Student: The target is the 3-hydroxyacyl-[acyl-carrier-protein] dehydratase FabZ from Planctomycetota: MKSLTQEQIKEQIPHRDPFLWLDEVVEMNETSIHAKKLITDDLDVFRGHYPNFPILPGVLQCEAAFQAGAVLIAQILETGTGEVPVVTRLNNVQFRKMVRPGDTLDIEVELTEQLSNAFFLKGKVSVSGKVTVRLEFACSAANPSA

The starting minibinder is: SNYDEVVLLIYQQAQELLETGDAEKLFRFLSESDEIIESINNEISEEEAIALAASIFEKIKNS

Folding the sequences together gives this model.
Amino acid sequence: MKSLTQEQIKEQIPHRDPFLWLDEVVEMNETSIHAKKLITDDLDVFRGHYPNFPILPGVLQCEAAFQAGAVLIAQILETGTGEVPVVTRLNNVQFRKMVRPGDTLDIEVELTEQLSNAFFLKGKVSVSGKVTVRLEFACSAANPSA
Amino acid sequence: SNYDEVVLLIYQQAQELLETGDAEKLFRFLSESDEIIESINNEISEEEAIALAASIFEKIKNS
Repeated sequence: MKSLTQEQIKEQIPHRDPFLWLDEVVEMNETSIHAKKLITDDLDVFRGHYPNFPILPGVLQCEAAFQAGAVLIAQILETGTGEVPVVTRLNNVQFRKMVRPGDTLDIEVELTEQLSNAFFLKGKVSVSGKVTVRLEFACSAANPSA
Repeated sequence: SNYDEVVLLIYQQAQELLETGDAEKLFRFLSESDEIIESINNEISEEEAIALAASIFEKIKNS
């Protein structure tokens, strides 16, 4: 089991501000990851969604799960290969609770199966012990143009 | 589920906007498209939601 700072996360995945949705990895192993993200009130999306009642769009909760999955898959692919995971499928996505500024996301992702360069994962995002989103997703490893 | 295809589409459209470097358009798209997801269970079908997401995407991309 190991933990990662945000600087170490940036070594594993290419995502950067304003589209980096993980603050730290609390704990991970070869098949599971638990990451956190504090949702602050200064995010640009809240200016339009909704000016008097800020709510984090549900797809950004999914993105947090996707980025946590990317960190997990990066451990398997080894650094230096140039491959990155690309989300290719979603299954059974469920939005259960709204997320607001001040909430801290607990992002938990588990690798359930690997077939060659295809990866299958389950994700759960929660706030204060209550699930906000559940999903299943698939990624494929791909080499972007360098 | 009711959300799978439309969420994947919205995610892919968001990735396309992210690649342009225009964060304002990206976050405006995410804000408007979330209203579609909220409507699926109560007001519209997933097929209608997919059509609306495509419409919102073209509007924002061309704005």

Tutor: Every structure and binding outcome here comes from computed predictions, not measurements.

Student: Binder F27, in helix 2, touches target P18, F19, D44 and V45. What affinity change is expected for F27->Y?

Tutor: A decrease. Y27 keeps those contacts except P18. The added hydroxyl may suit this partly nonpolar patch poorly.

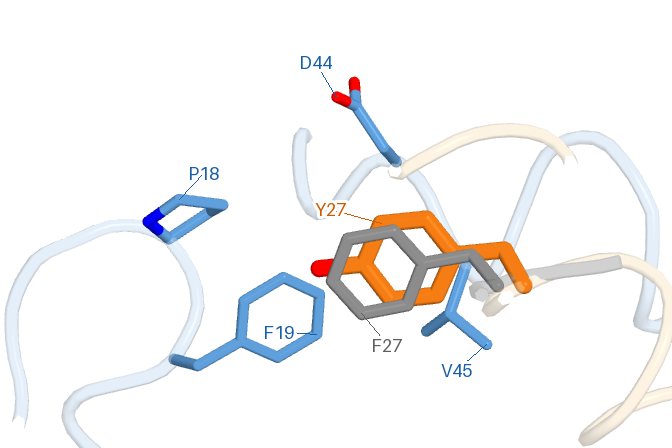
F27->Y beside target P18, F19, D44 and V45, with the old side chain gray, the new one orange and target residues blue. In every panel, a dashed line is a polar contact in that particular model; the description keeps to bonds found in a majority of the models.

Student: Binder L8, in helix 1, rests against target L90. Is L8->V a gain-of-affinity substitution?

Tutor: No, predicted affinity falls sharply, and no reliable bound arrangement emerges. Valine is shorter and less favorable in helices; either could matter.

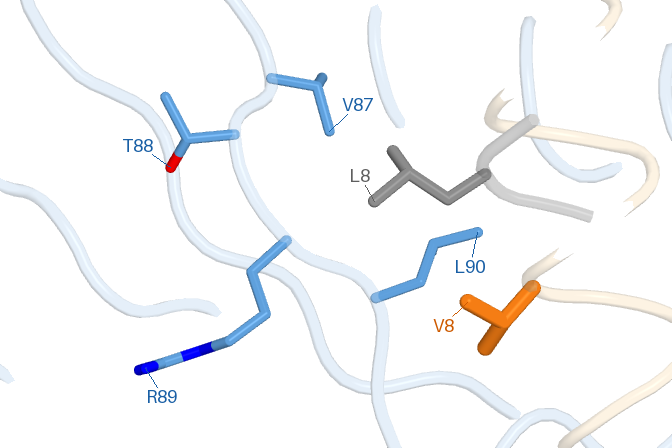
L8->V near target V87, T88, R89 and L90.

Student: Binder D4, in helix 1, touches target L90 and N91 and hydrogen-bonds to the backbone of N92 and V93. Would D4->N leave binding unaffected?

Tutor: No, predicted binding drops steeply, and the binder cannot be placed with confidence. That backbone may prefer a charged carboxylate to a neutral amide.

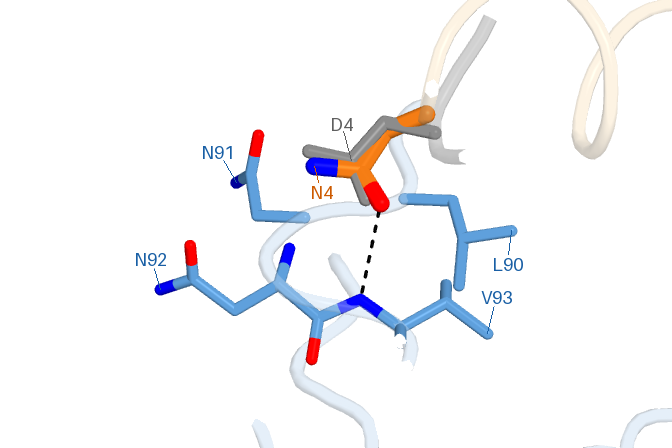
D4->N near target L90, N91, N92 and V93.

Student: Binder A23, in helix 2, only grazes target P18. Does binding drop with A23->T?

Tutor: No, it is predicted to climb, making this variant the incumbent. T23 sits against P18, so the larger side chain probably fills a small gap.

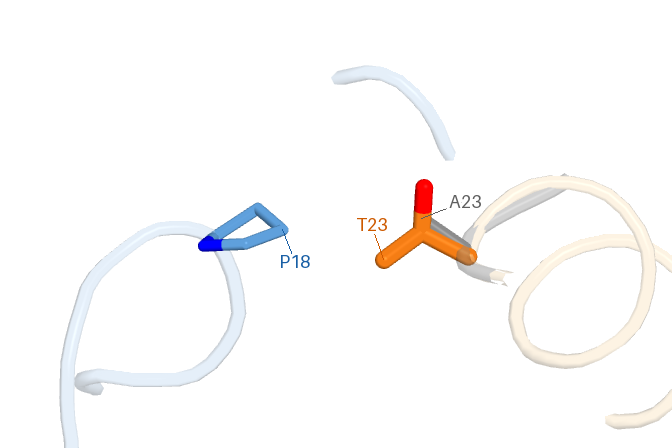
A23->T beside target P18.

Student: Binder S31, in helix 2, touches target H49 and hydrogen-bonds to the G48 backbone. What change is expected from S31->I?

Tutor: An increase in predicted affinity, so I31 joins T23 in the incumbent. It gives up the hydrogen bond but contacts target V45 and H49, while binder L30 gains target P57. Added nonpolar contact likely outweighs the lost bond.

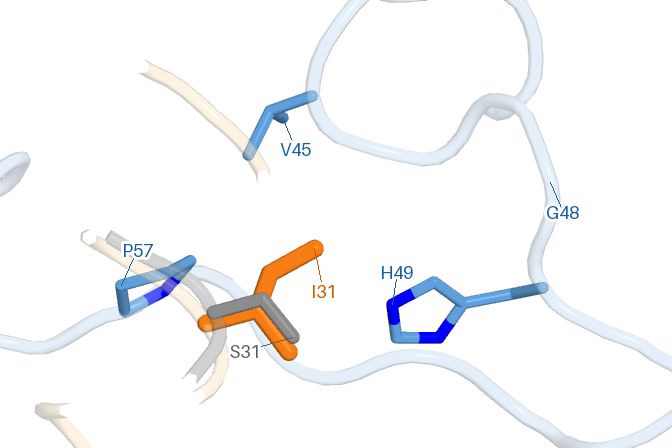
S31->I among target V45, G48, H49 and P57.

Student: Binder Y3, in the opening loop, touches target F95, while binder D4 meets target L90 through V93. Does Y3->F + D4->N gain affinity?

Tutor: No, it greatly reduces modelled affinity. F3 has no lasting contact, although N4 hydrogen-bonds to the backbone of target L90, N92 and V93. D4->N was already costly alone, but this pair doesn't separate their shares.

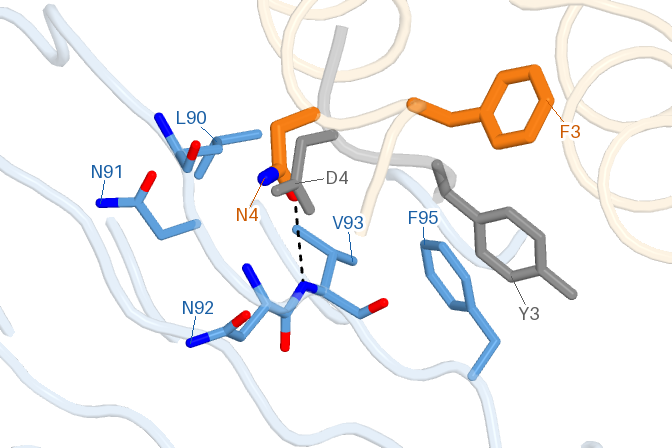
Y3->F + D4->N near target L90, N91, N92, V93 and F95.

Student: Binder F27 still touches target P18, F19, D44 and V45. Would F27->Y leave this incumbent's binding unaffected?

Tutor: No, computed binding drops. Y27 trades its close fit against P18 for a hydrogen bond to that residue's backbone, which may not repay stripping water from the hydroxyl.

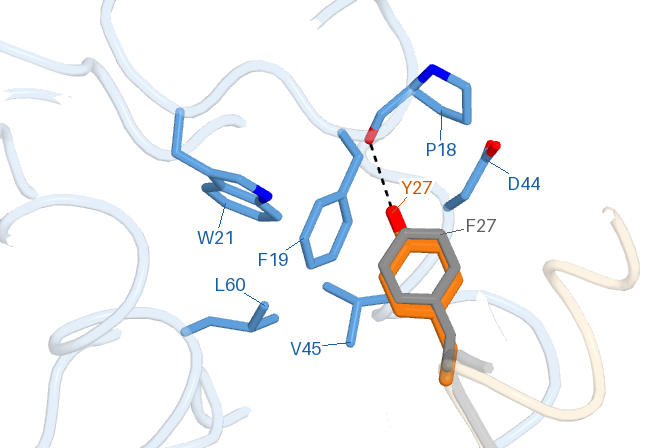
F27->Y among target P18, F19, W21, D44, V45 and L60.

Student: Binder Q13, in helix 1, has no consistent target partner. Does binding drop with Q13->R?

Tutor: No, it holds about steady in the prediction, and the incumbent stays. R13 finds no partner either, which probably explains why the added charge matters little.

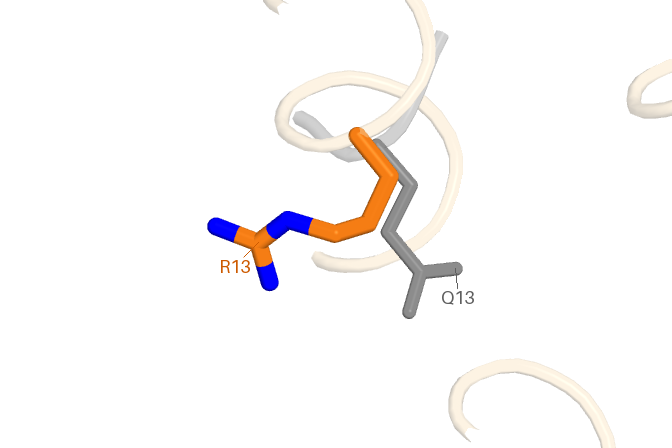
Q13->R, with no target residue near enough to draw.

Student: Binder D34, in helix 2, touches target P57 and hydrogen-bonds to the G58 backbone. What is expected of D34->Y?

Tutor: A large decrease in predicted affinity, with no dependable model of the complex. A bulky ring probably cannot reproduce the small carboxylate's fit against this loop.

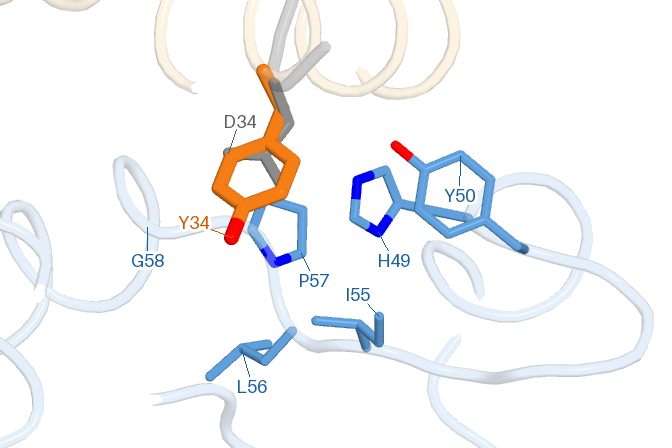
D34->Y near target H49, Y50, I55, L56, P57 and G58.

Student: Binder D4 meets target L90 through V93, and binder F27 meets target P18, F19, D44 and V45. Does D4->N + F27->Y improve affinity?

Tutor: No, modelled affinity is much lower. N4 retains the aspartate's contacts, while Y27 bonds to the target's P18 backbone and reaches L60. The contacts don't explain the loss, but each substitution also loses alone.

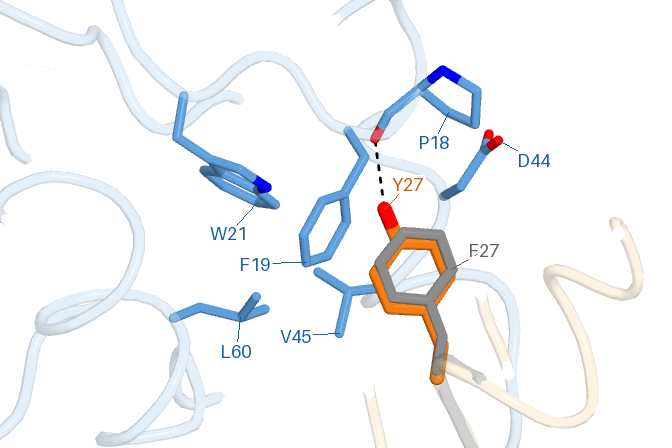
F27->Y amid target P18, F19, W21, D44, V45 and L60.

Student: Binder L18, in helix 1, leans on target F19. Is it true that L18->A leaves binding unaffected?

Tutor: No, predicted binding falls a long way. A18 loses F19, and binder F27 and L30 lose target P18 and P57, respectively. New contacts at target G48 and H49 apparently cannot replace this nonpolar cover.

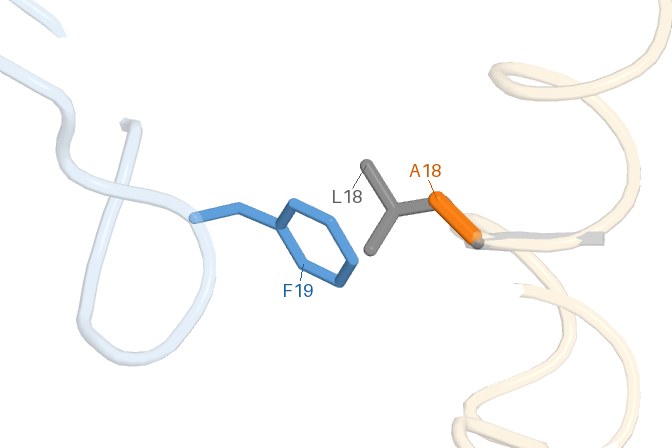
L18->A beside target F19.

Student: In helix 2, binder F27 covers target P18, F19, D44 and V45, and binder I37 touches target F95. Does binding drop with F27->I + I37->M?

Tutor: Yes, it drops heavily in the prediction. No trustworthy bound structure results, so the reason is unclear, and neither substitution can be singled out.

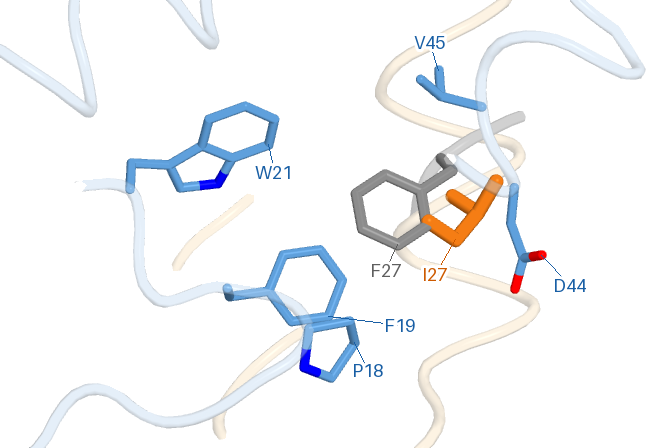
F27->I near target P18, F19, W21, D44 and V45.

Student: Binder I10, in helix 1, touches target V59; binder N42, in a loop, has no regular contact. What is expected of I10->V + N42->T?

Tutor: An increase in predicted affinity, and both enter the incumbent. V10 keeps V59, and T42 remains unengaged. Binder V7 gains target V59, binder L8 gains target T88, and binder Y11 hydrogen-bonds to the target's V87 backbone, while binder L30 loses target P57 and V59. The smaller valine may let helix 1 settle closer, but neither substitution is tested alone.

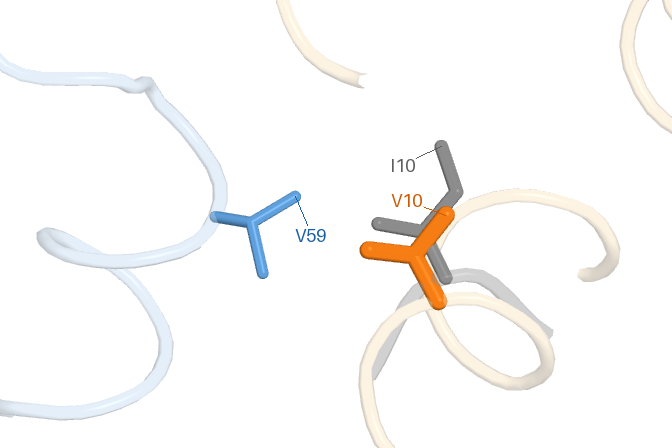
I10->V beside target V59.

Student: Binder I37 rests on target F95. Is I37->L a gain-of-affinity substitution?

Tutor: No, computed affinity is far lower. L37 leaves F95 and only brushes target V59. Despite some new contacts elsewhere, binder Y3, V7 and L8 lose target V93, V59 and T88, respectively. Since leucine matches isoleucine in size, branching probably matters.

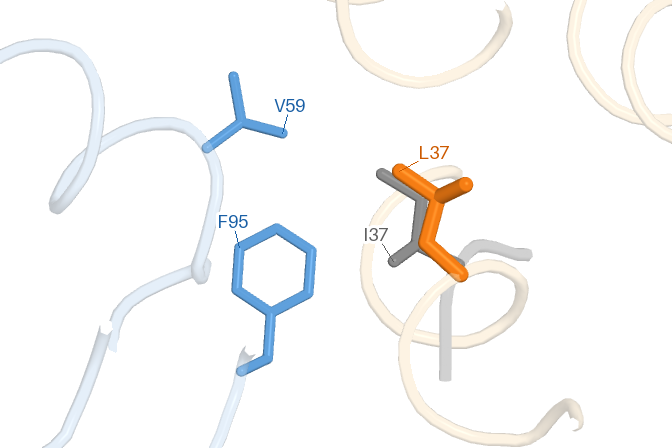
I37->L near target V59 and F95.

Student: In this incumbent too, binder F27 touches target P18, F19, D44 and V45. Would F27->Y now leave binding unaffected?

Tutor: No, predicted binding declines. Y27 bonds to the P18 backbone and adds target W21 and L60 but loses D44, while binder V10 loses target V59. Burying the hydroxyl may again cost more than it returns.

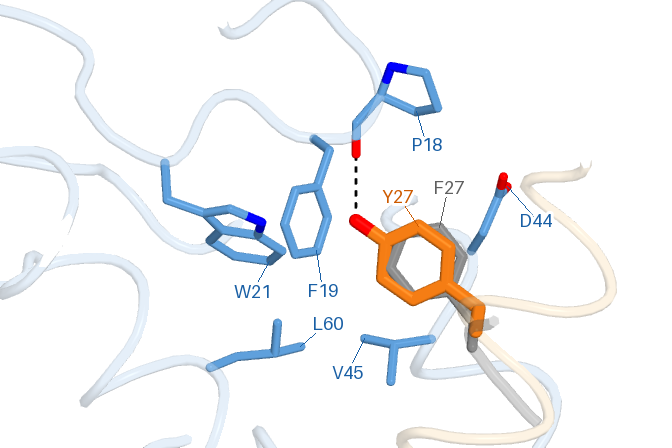
F27->Y with target P18, F19, W21, D44, V45 and L60.

Student: Binder N2, in the opening loop, lacks a stable contact, and F27 covers that same patch. Does binding drop with N2->S + F27->Y?

Tutor: Yes, modelled binding drops sharply. S2 stays unengaged; Y27 bonds to the target's P18 backbone and adds W21 and L60. Binder V7 loses target V59, and binder Y11 loses its bond to target V87. The fall exceeds that of F27->Y alone, so N2->S may contribute indirectly.

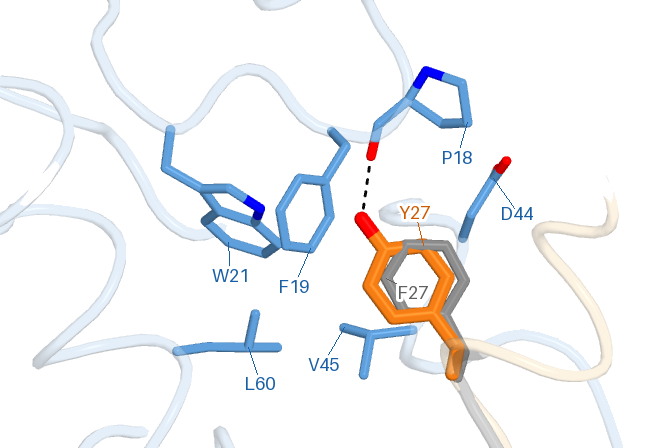
F27->Y alongside target P18, F19, W21, D44, V45 and L60.

Student: Binder Y3 now touches target V93 and F95. What affinity change is expected for Y3->F alone?

Tutor: A decrease. F3 keeps both partners, but helix 1 contacts shift, with binder V7 losing target V59, binder L8 losing target T88, and binder Y11 losing its backbone bond. The hydroxyl may help position the binder, though the contacts don't show how.

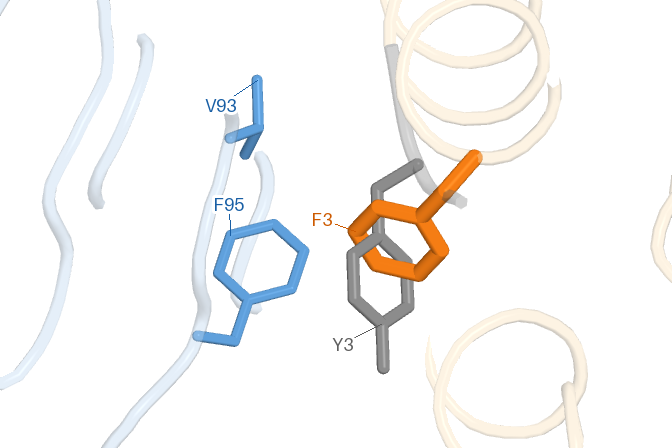
Y3->F beside target V93 and F95.

Student: With binder F27 spanning target P18, F19, D44 and V45, is F27->I alone a gain-of-affinity substitution?

Tutor: No, it greatly reduces predicted affinity. I27 keeps only D44 and V45, and binder T23 loses target P18. Nonpolar character alone seems insufficient without the ring's reach.

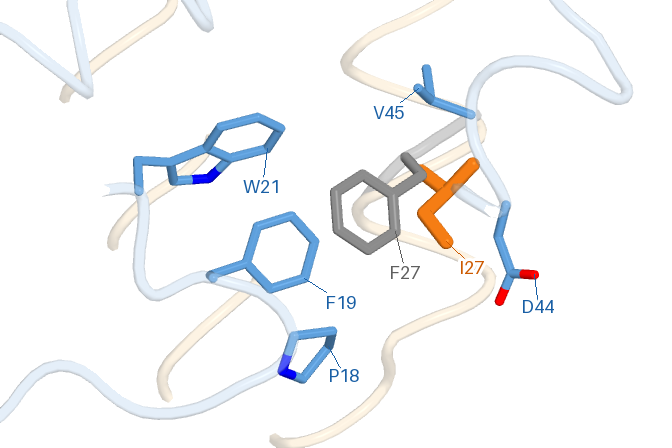
F27->I among target P18, F19, W21, D44 and V45.

Student: Which design is best overall?

Tutor: The incumbent carrying I10->V + A23->T + S31->I + N42->T. It is predicted to bind far better than the start, with a confidently modelled interface: SNYDEVVLLVYQQAQELLETGDTEKLFRFLIESDEIIESINTEISEEEAIALAASIFEKIKNS

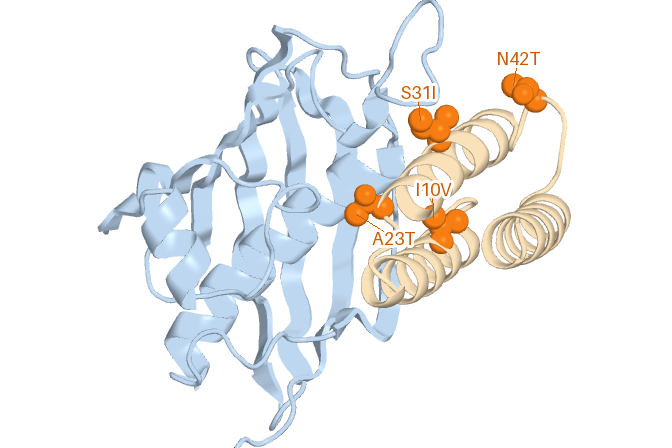
The final complex, with the target pale blue, the binder pale orange and side chains that differ from the start as orange spheres.

Student: What does this target want from a binder?

Tutor: The predictions favor a largely nonpolar face on two helices, with aspartates meeting exposed backbone: binder D4 at target N92 and V93, and binder D34 at target G58.

Around target P18, F19 and V45, they favor phenylalanine at binder position 27, supported by leucine at 18, threonine at 23 and isoleucine at 31. Target F95 suits binder Y3 and I37, and target L90 suits binder L8. Valine at binder position 10 fits target V59, though its benefit is seen only together with N42->T. Binder V7, Y11, L26 and L30 also line the interface but are untested.

The predictions argue against an amide at binder position 4, a bulky ring at 34, shorter side chains at 8 and 18, and tyrosine or isoleucine at 27. Even Y3->F and I37->L lower expected affinity, so neither a similar side chain nor an extra hydrogen bond should be assumed safe.